Student: The target is a DUF4440 domain-containing protein from Chitinibacteraceae, and its site mixes hydrophobic side chains with arginines and carboxylates. How can a binder cover the greasy parts while satisfying the charges beside them? The starting design is a 93-residue minibinder.

Target: MQTANLLDQLRTAEVRLHGTQIRQDHEQLCQLLHANFVEIGRTGLQFDRANIIEALKVETPYRVWSQDYELQVFSPELVLLRYKSAKLLDDDQLANCAVRSSIWKLEAENWQMIFHQGTAIEAFKKTQNYS

Starting binder: MIKILAIFYDENGKPNVIYEEADPENDESIRRALEKIVEKAKNAEHVKVYALKEDGESLTKEELPSVFVEVLGGIKAEIILDKDPFEEELDLF

Computed backbone of the complex, before any changes:
């Protein structure tokens, strides 16, 4: 199914952005983040792609857990991805649980994230073998 | 090295994020980093400045070099200690 394949493709791209290697790599960030990318931060500030790339230089590596990905297709080139995420602690517990929304836009043949926002939620239970 | 992160709205209301590194035992190194922040943030109404160790922990008040207060005192800066900017402001993907 085209929708199921697209879900798997975009979930994979989202999970790549959670990885420390990608988060510290300017070139790969520019490949995955659209030039017009916007992140809405915890206090409501809007950060553009350059702001995010700069902030990630400060970030201490951590592991991300994510699950419950849902895809909503608005057009062949514009989709919304929603999922739950958390910081995966050394004892396998979850911290900083959030629901997240990202909008992905197809430019030429490359999907790029153009919008992201998280909303804090209560802890959720991990599903089996997801990451 | 320490990591210095400044987050502010400029005079046009646009968010800015500035990252600098400095040697915590070299006041001139710190001064150069902070002056870059001051140059871009001099007209901002509220500049949040975080100073972090390599492991991501914030400097304590006792660890903060006095040059921070000296240089940032010329702008409307708040030096934020004991907090994680990724928990307070940035909430990244």
């Amino acid at each position: 199914m085209q929708t199921a394949n697209l879900l798997d493709q975009l979930r994979t791209a989202e999970v790549r952005l959670h990885g420390t290697q990608i988060r510290q790599d300017h070139e790969q960030l520019c490949q995955l983040l659209h030039a017009n990318f916007v992140e809405i931060g915890r206090t409501g500030l809007q950060f553009d792609r350059a702001n995010i790339i700069e902030a990630l230089k400060v970030e201490t590596p951590y592991r991300v857990w994510s699950q419950d990905y849902e895809l909503q297709v608005f057009s062949p080139e514009l989709v919304l991805l929603r999922y739950k995420s958390a910081k995966l602690l050394d004892d396998d517990q979850l911290a900083n649980c959030a629901v997240r929304s990202s909008i992905w836009k197809l430019e030429a043949e490359n999907w790029q994230m153009i919008f992201h926002q998280g909303t804090a939620i209560e802890a959720f239970k991990k599903t089996q073998n997801y990451s | 090295m320490i990591k210095i992160l400044a987050i502010f709205y400029d005079e046009n209301g646009k968010p800015n994020v500035i990252y600098e590194e400095a040697d915590p035992e070299n006041d001139e190194s710190i001064r150069r980093a902070l002056e870059k922040i001051v140059e871009k943030a001099k007209n901002a109404e509220h500049v949040k400045v975080y100073a972090l160790k390599e492991d991501g922990e914030s400097l304590t008040k006792e660890e903060l070099p006095s040059v921070f207060v000296e240089v940032l005192g010329g702008i409307k800066a708040e030096i934020i200690l004991d907090k994680d900017p990724f928990e307070e402001e940035l909430d990244l993907f």

Tutor: Its first two strands lie against target F47, A55 and V58, while its last helix and tail run past target R42 and R100. All structures and binding changes here are computed predictions rather than observations.

Student: What does K14→R do to the binder?

Tutor: Computed binding stays about level, so the parent sequence is kept. The lysine on the second strand only grazes target D48, and arginine finds no lasting partner.

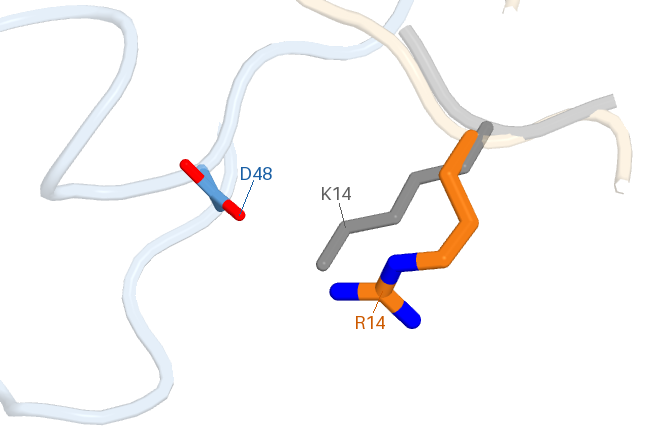
K14→R near target D48, with the old side chain gray, the new one orange and the target blue. Throughout, dashed lines are the polar contacts of just the one model drawn; a bond that most other predictions lack is treated as absent in the text.

Student: And Y19→H + F93→A?

Tutor: The predicted effect is roughly neutral, and neither is kept. Binder H19 stays against target K57 and V58 and hydrogen-bonds to E54. At the binder's tip, alanine gives up phenylalanine's hydrophobic cluster, including target L17, L33, F37 and M113, for contacts with Y62 and R100. New polar contacts may offset that loss, but the two mutations cannot be separated.

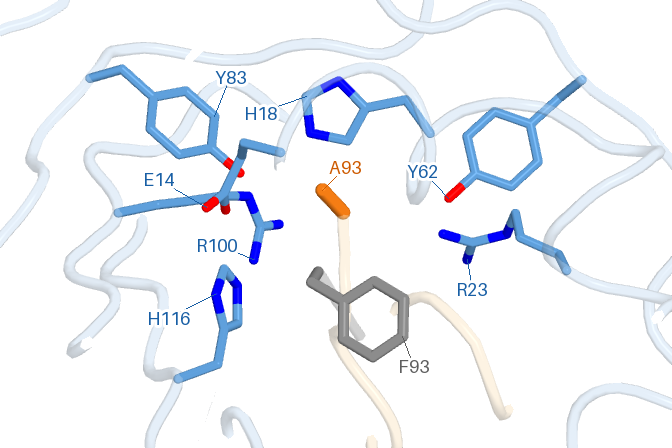
F93→A with target H18, R23, Y62 and R100.

Student: What about D55→S + E87→T + E88→T + F93→Y?

Tutor: This variant is a poorer predicted binder. Binder positions 55 and 87 keep their backbone-mediated hydrogen bonds, and 88 stays peripheral. Tyrosine 93 touches target H18, F37 and H116 but leaves L17, L33 and M113. Its hydroxyl may suit that cluster poorly, though alanine also leaves it without a net cost, so the cause is uncertain.

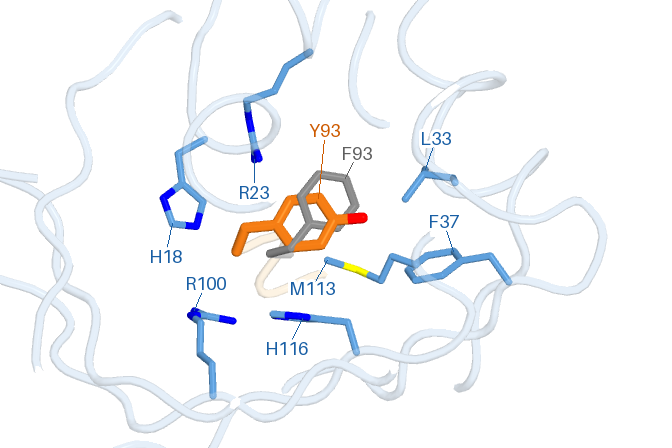
F93→Y with target H18, L33, F37, M113 and H116.

Student: How does Y9→W + E89→Q + D91→R + F93→N fare?

Tutor: Computed binding goes down. Binder D91, in the tail, forms salt bridges with target R42 and R100, and arginine puts a positive charge beside both. Repulsion is a plausible cause, although binder N93 also leaves the hydrophobic cluster. The other two positions keep their contacts.

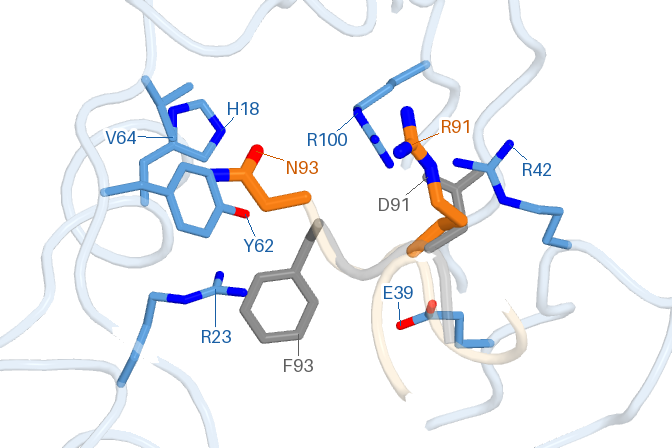
F93→N and D91→R with target H18, E39, R42, Y62 and R100.

Student: What happens with P15→I?

Tutor: The modelled interface improves, and this becomes the parent sequence. Proline on the second strand rests against target Q46, whereas isoleucine reaches L45 and F47 and adds a backbone-mediated hydrogen bond with N51. The branched hydrocarbon probably suits that hydrophobic patch, and replacing proline also frees a backbone NH.

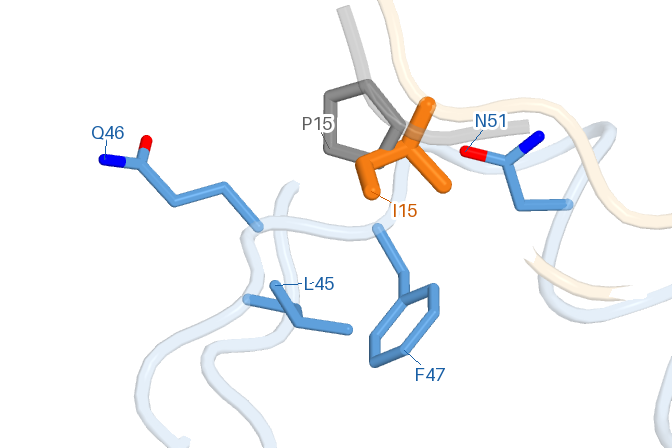
P15→I with target L45, Q46, F47 and N51.

Student: And V17→Q, on the same strand?

Tutor: It is expected to reduce affinity sharply. Valine nestles among target F47, N51, E54 and A55, but with glutamine the binder cannot be placed reliably. There are no new contacts to interpret; presumably a longer, polar side chain fits this snug spot badly.

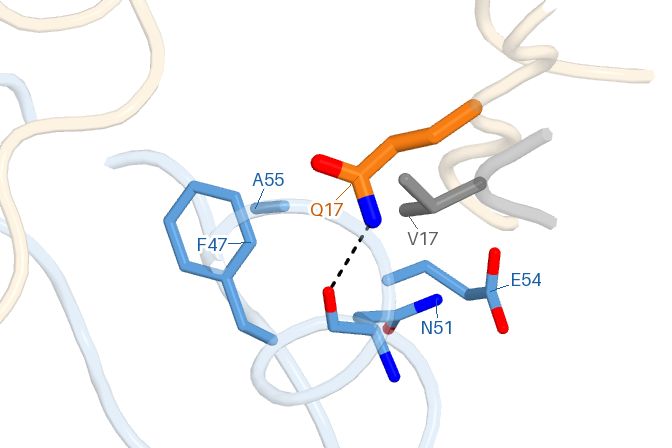
V17→Q with target F47, N51, E54 and A55.

Student: What comes of L5→I + I18→L + L52→M + D55→L?

Tutor: The predicted effect is strongly negative. Binder L5 and L52, on the first and third strands, both lean on target V58, and their replacements largely lose it. Binder L55 picks up that valine, but K3 lets go of it, while position 18 is marginal either way. Shape seems to matter here beyond hydrophobicity, though no single mutation can be blamed.

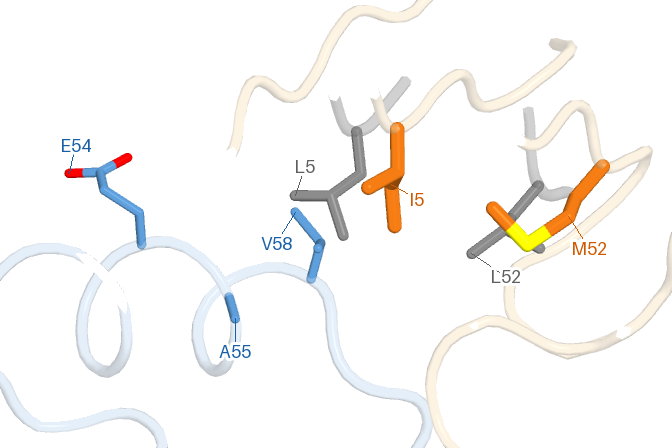
L5→I and L52→M with target E54, A55 and V58.

Student: How about L92→H?

Tutor: The modelled interface deteriorates. This tail leucine lies against target E39, I52 and L56. Histidine hydrogen-bonds to target E39 and reaches F47 and A55, but loses L56 and the backbone-mediated bond with R100. The new hydrogen bond may not repay the cost of putting a polar ring in mostly hydrophobic surroundings.

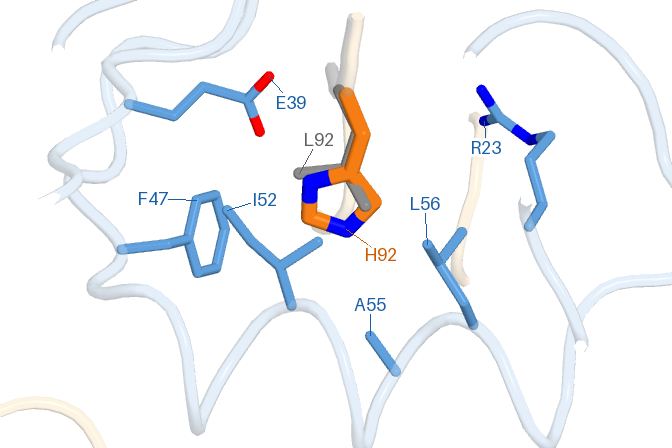
L92→H with target E39, F47, I52, A55 and L56.

Student: And L5→Q + V17→A + G56→M + E87→R?

Tutor: Computed binding goes down steeply, and the binder shifts on the target. Binder Q5 meets target L45 and Q46 instead of V58, A17 merely brushes target G44, and loop residue M56 takes over target F47 and N51. Binder position 87 loses its bond to target R42. Weakening the sheet's hydrophobic face may be what lets it slide.

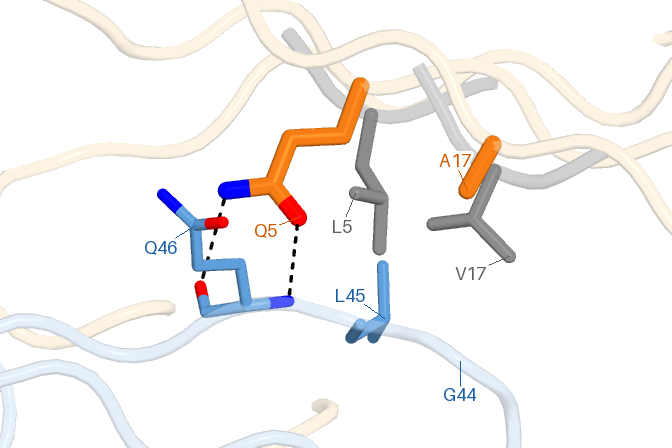
L5→Q and V17→A with target G44, L45 and Q46, the old binder laid onto the new pose.

Student: What does N16→Q + L52→F give?

Tutor: A better predicted binder, so both mutations join the parent sequence. Binder position 16 only skims target N51 before and after, and F52 meets target V58 as leucine does. The ring may cover that valine more fully, but the contacts change too little to explain the gain or assign it.

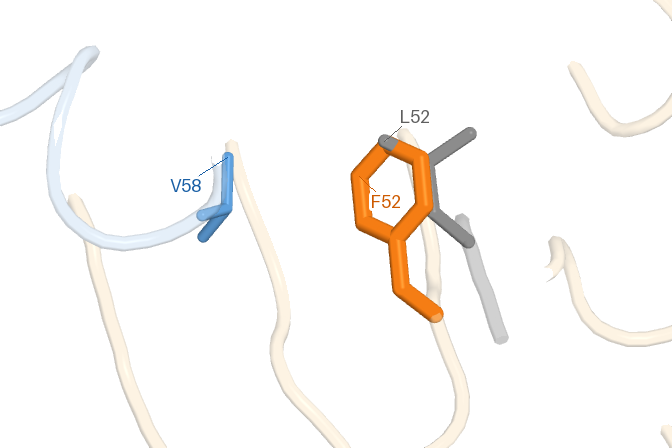
L52→F with target V58.

Student: What about Y9→E + E25→N + E45→D + E57→T?

Tutor: The predicted effect is positive, and all four are carried forward. Binder position 9 gives up target L45, and the other three sit in loops without lasting target contact. Elsewhere, binder K3 gains a hydrogen bond to the backbone of target K57, L5 reaches target A55, and E89 regains backbone pairing with target R42. How the mutations bring this about is unclear.

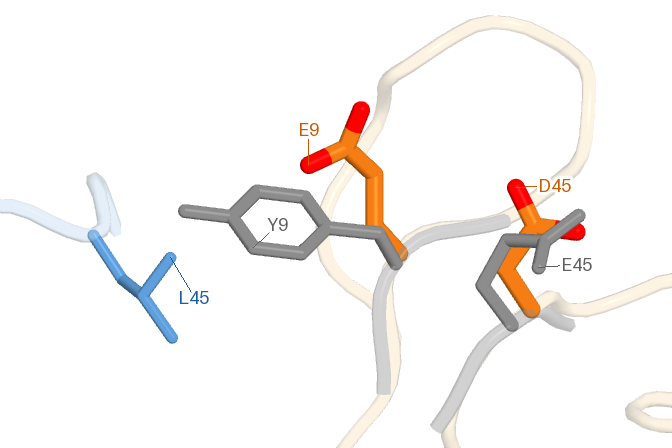
Y9→E and E45→D with target L45.

Student: How does I7→E + L92→F do?

Tutor: The modelled interface deteriorates badly. Binder F92 keeps leucine's packing partners and adds target F47 and A55, yet loses the bond with R100. Meanwhile binder V17 loses target F47 and binder L5 loses target A55, so the ring may crowd out the sheet. The new charge at binder position 7, near target L45, could also contribute.

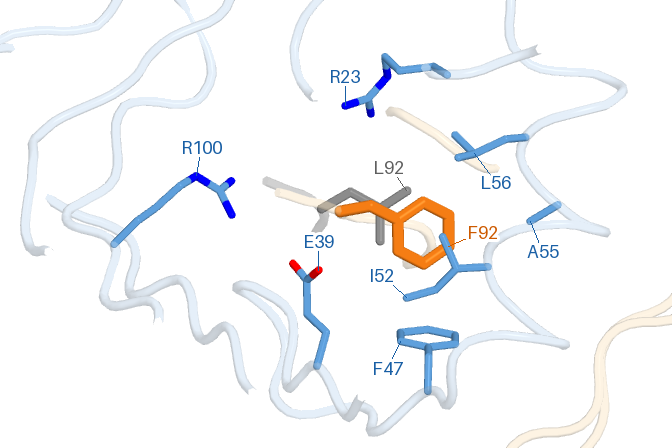
L92→F with target E39, F47, I52, A55, L56 and R100.

Student: And Y19→Q?

Tutor: That is expected to reduce affinity. Glutamine still lies along target E54, K57 and V58, but the backbone-mediated bond with E54 goes, and binder L5 slips off target V58. A flat ring may suit this helix surface better, which would fit histidine being tolerated in the earlier pair.

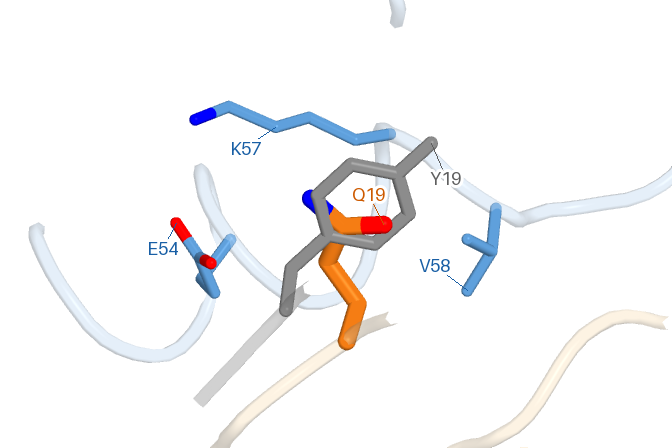
Y19→Q with target E54, K57 and V58.

Student: What happens with E87→N + E89→Y + D91→L + F93→P?

Tutor: Computed binding hardly moves, and the parent sequence stands. Binder N87 and Y89 preserve the backbone-mediated bonds with target R42, and the tyrosine spreads over target T43, L45 and F47. Binder L91 trades the salt bridges for contact with target E39 and F47, while P93 moves toward target H18 and R100. Added packing may balance the losses.

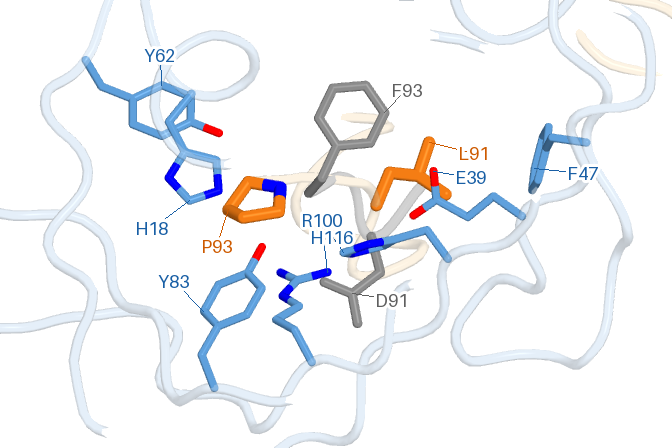
F93→P and D91→L with target H18, E39, F47 and R100.

Student: How about I7→T + K14→Y + F52→W + F86→W?

Tutor: It is a much poorer predicted binder. Binder W52 loses target V58, and W86, on the last helix, keeps target V58 and E59 but loses A55 and L56. Binder Y14 swaps a salt bridge with target D48, present in this parent sequence, for packing, and T7 has no stable partner. The tryptophans may be too bulky, though neither is tested alone.

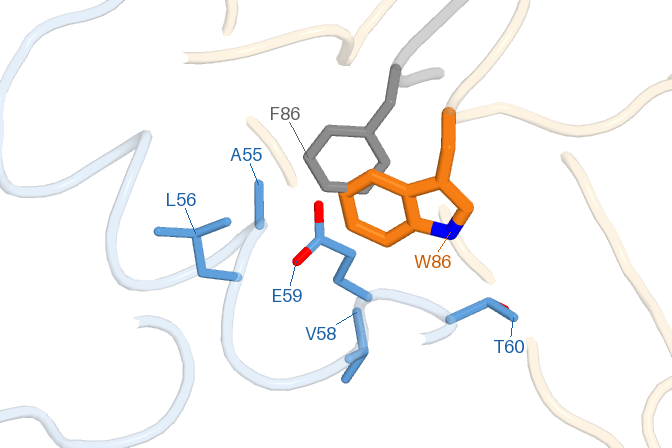
F86→W with target A55, L56, V58 and E59.

Student: And E89→R + L90→H?

Tutor: Computed binding goes down a long way. Binder R89 still touches target R42 but loses the backbone pairing with it and the hydrogen bond to T43. Binder H90 abandons leucine's hold on target F47 and A55. Charge repulsion and lost hydrophobic cover could both contribute.

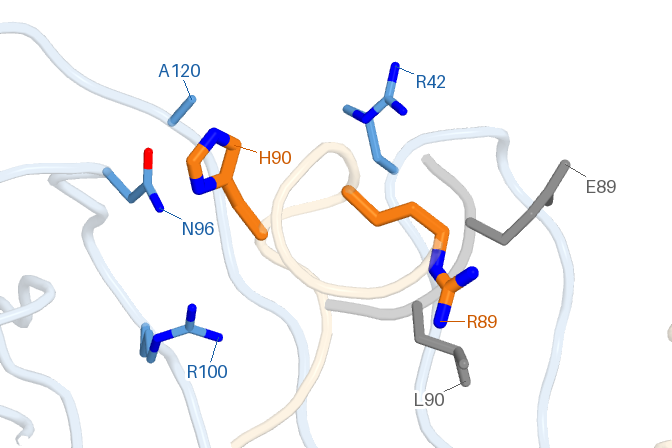
L90→H and E89→R with target R42, N96 and R100, the old binder laid onto the new pose.

Student: Which design comes out best overall?

Tutor: The one carrying Y9→E + P15→I + N16→Q + E25→N + E45→D + L52→F + E57→T. It is a far better predicted binder than the start, and its interface is modelled with confidence.

Final binder: MIKILAIFEDENGKIQVIYEEADPNNDESIRRALEKIVEKAKNADHVKVYAFKEDGTSLTKEELPSVFVEVLGGIKAEIILDKDPFEEELDLF

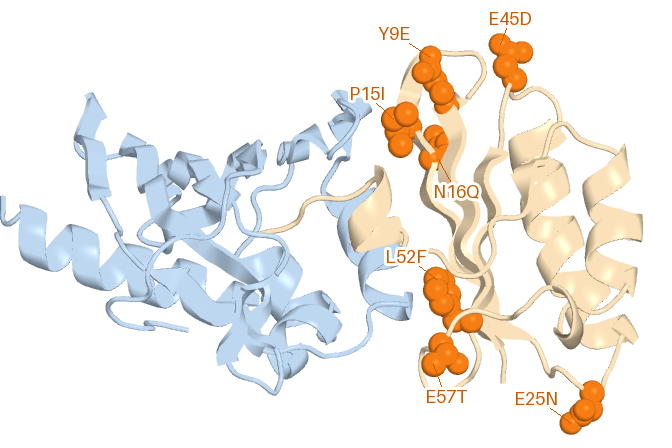
The final complex, with the target pale blue, the binder pale orange and side chains that differ from the start as orange spheres.

Student: So what does this target want from a binder?

Tutor: The predictions favor a closely fitted hydrophobic face over target L45, F47, A55 and V58. Single mutations give the clearest evidence: on the binder's sheet, isoleucine over proline at 15, and valine at 17 and tyrosine at 19 over glutamine. In the tail, leucine is favored over histidine at 92, against target I52 and L56. Combined mutations suggest, less firmly, keeping binder L5, F52, F86 and L90.

Around target R42 and R100, they favor backbone hydrogen bonds from the binder's last helix and tail. Binder positions 89 and 91 can be acidic or, in one combination, tyrosine and leucine. Binder F93 appears replaceable in some combinations despite its extensive contacts.

The predictions argue against glutamine at binder position 17 above all. More tentatively, they argue against arginine at 89 or 91, beside the target's own arginines, and against extra bulk such as tryptophan at 52 or 86 or phenylalanine at 92.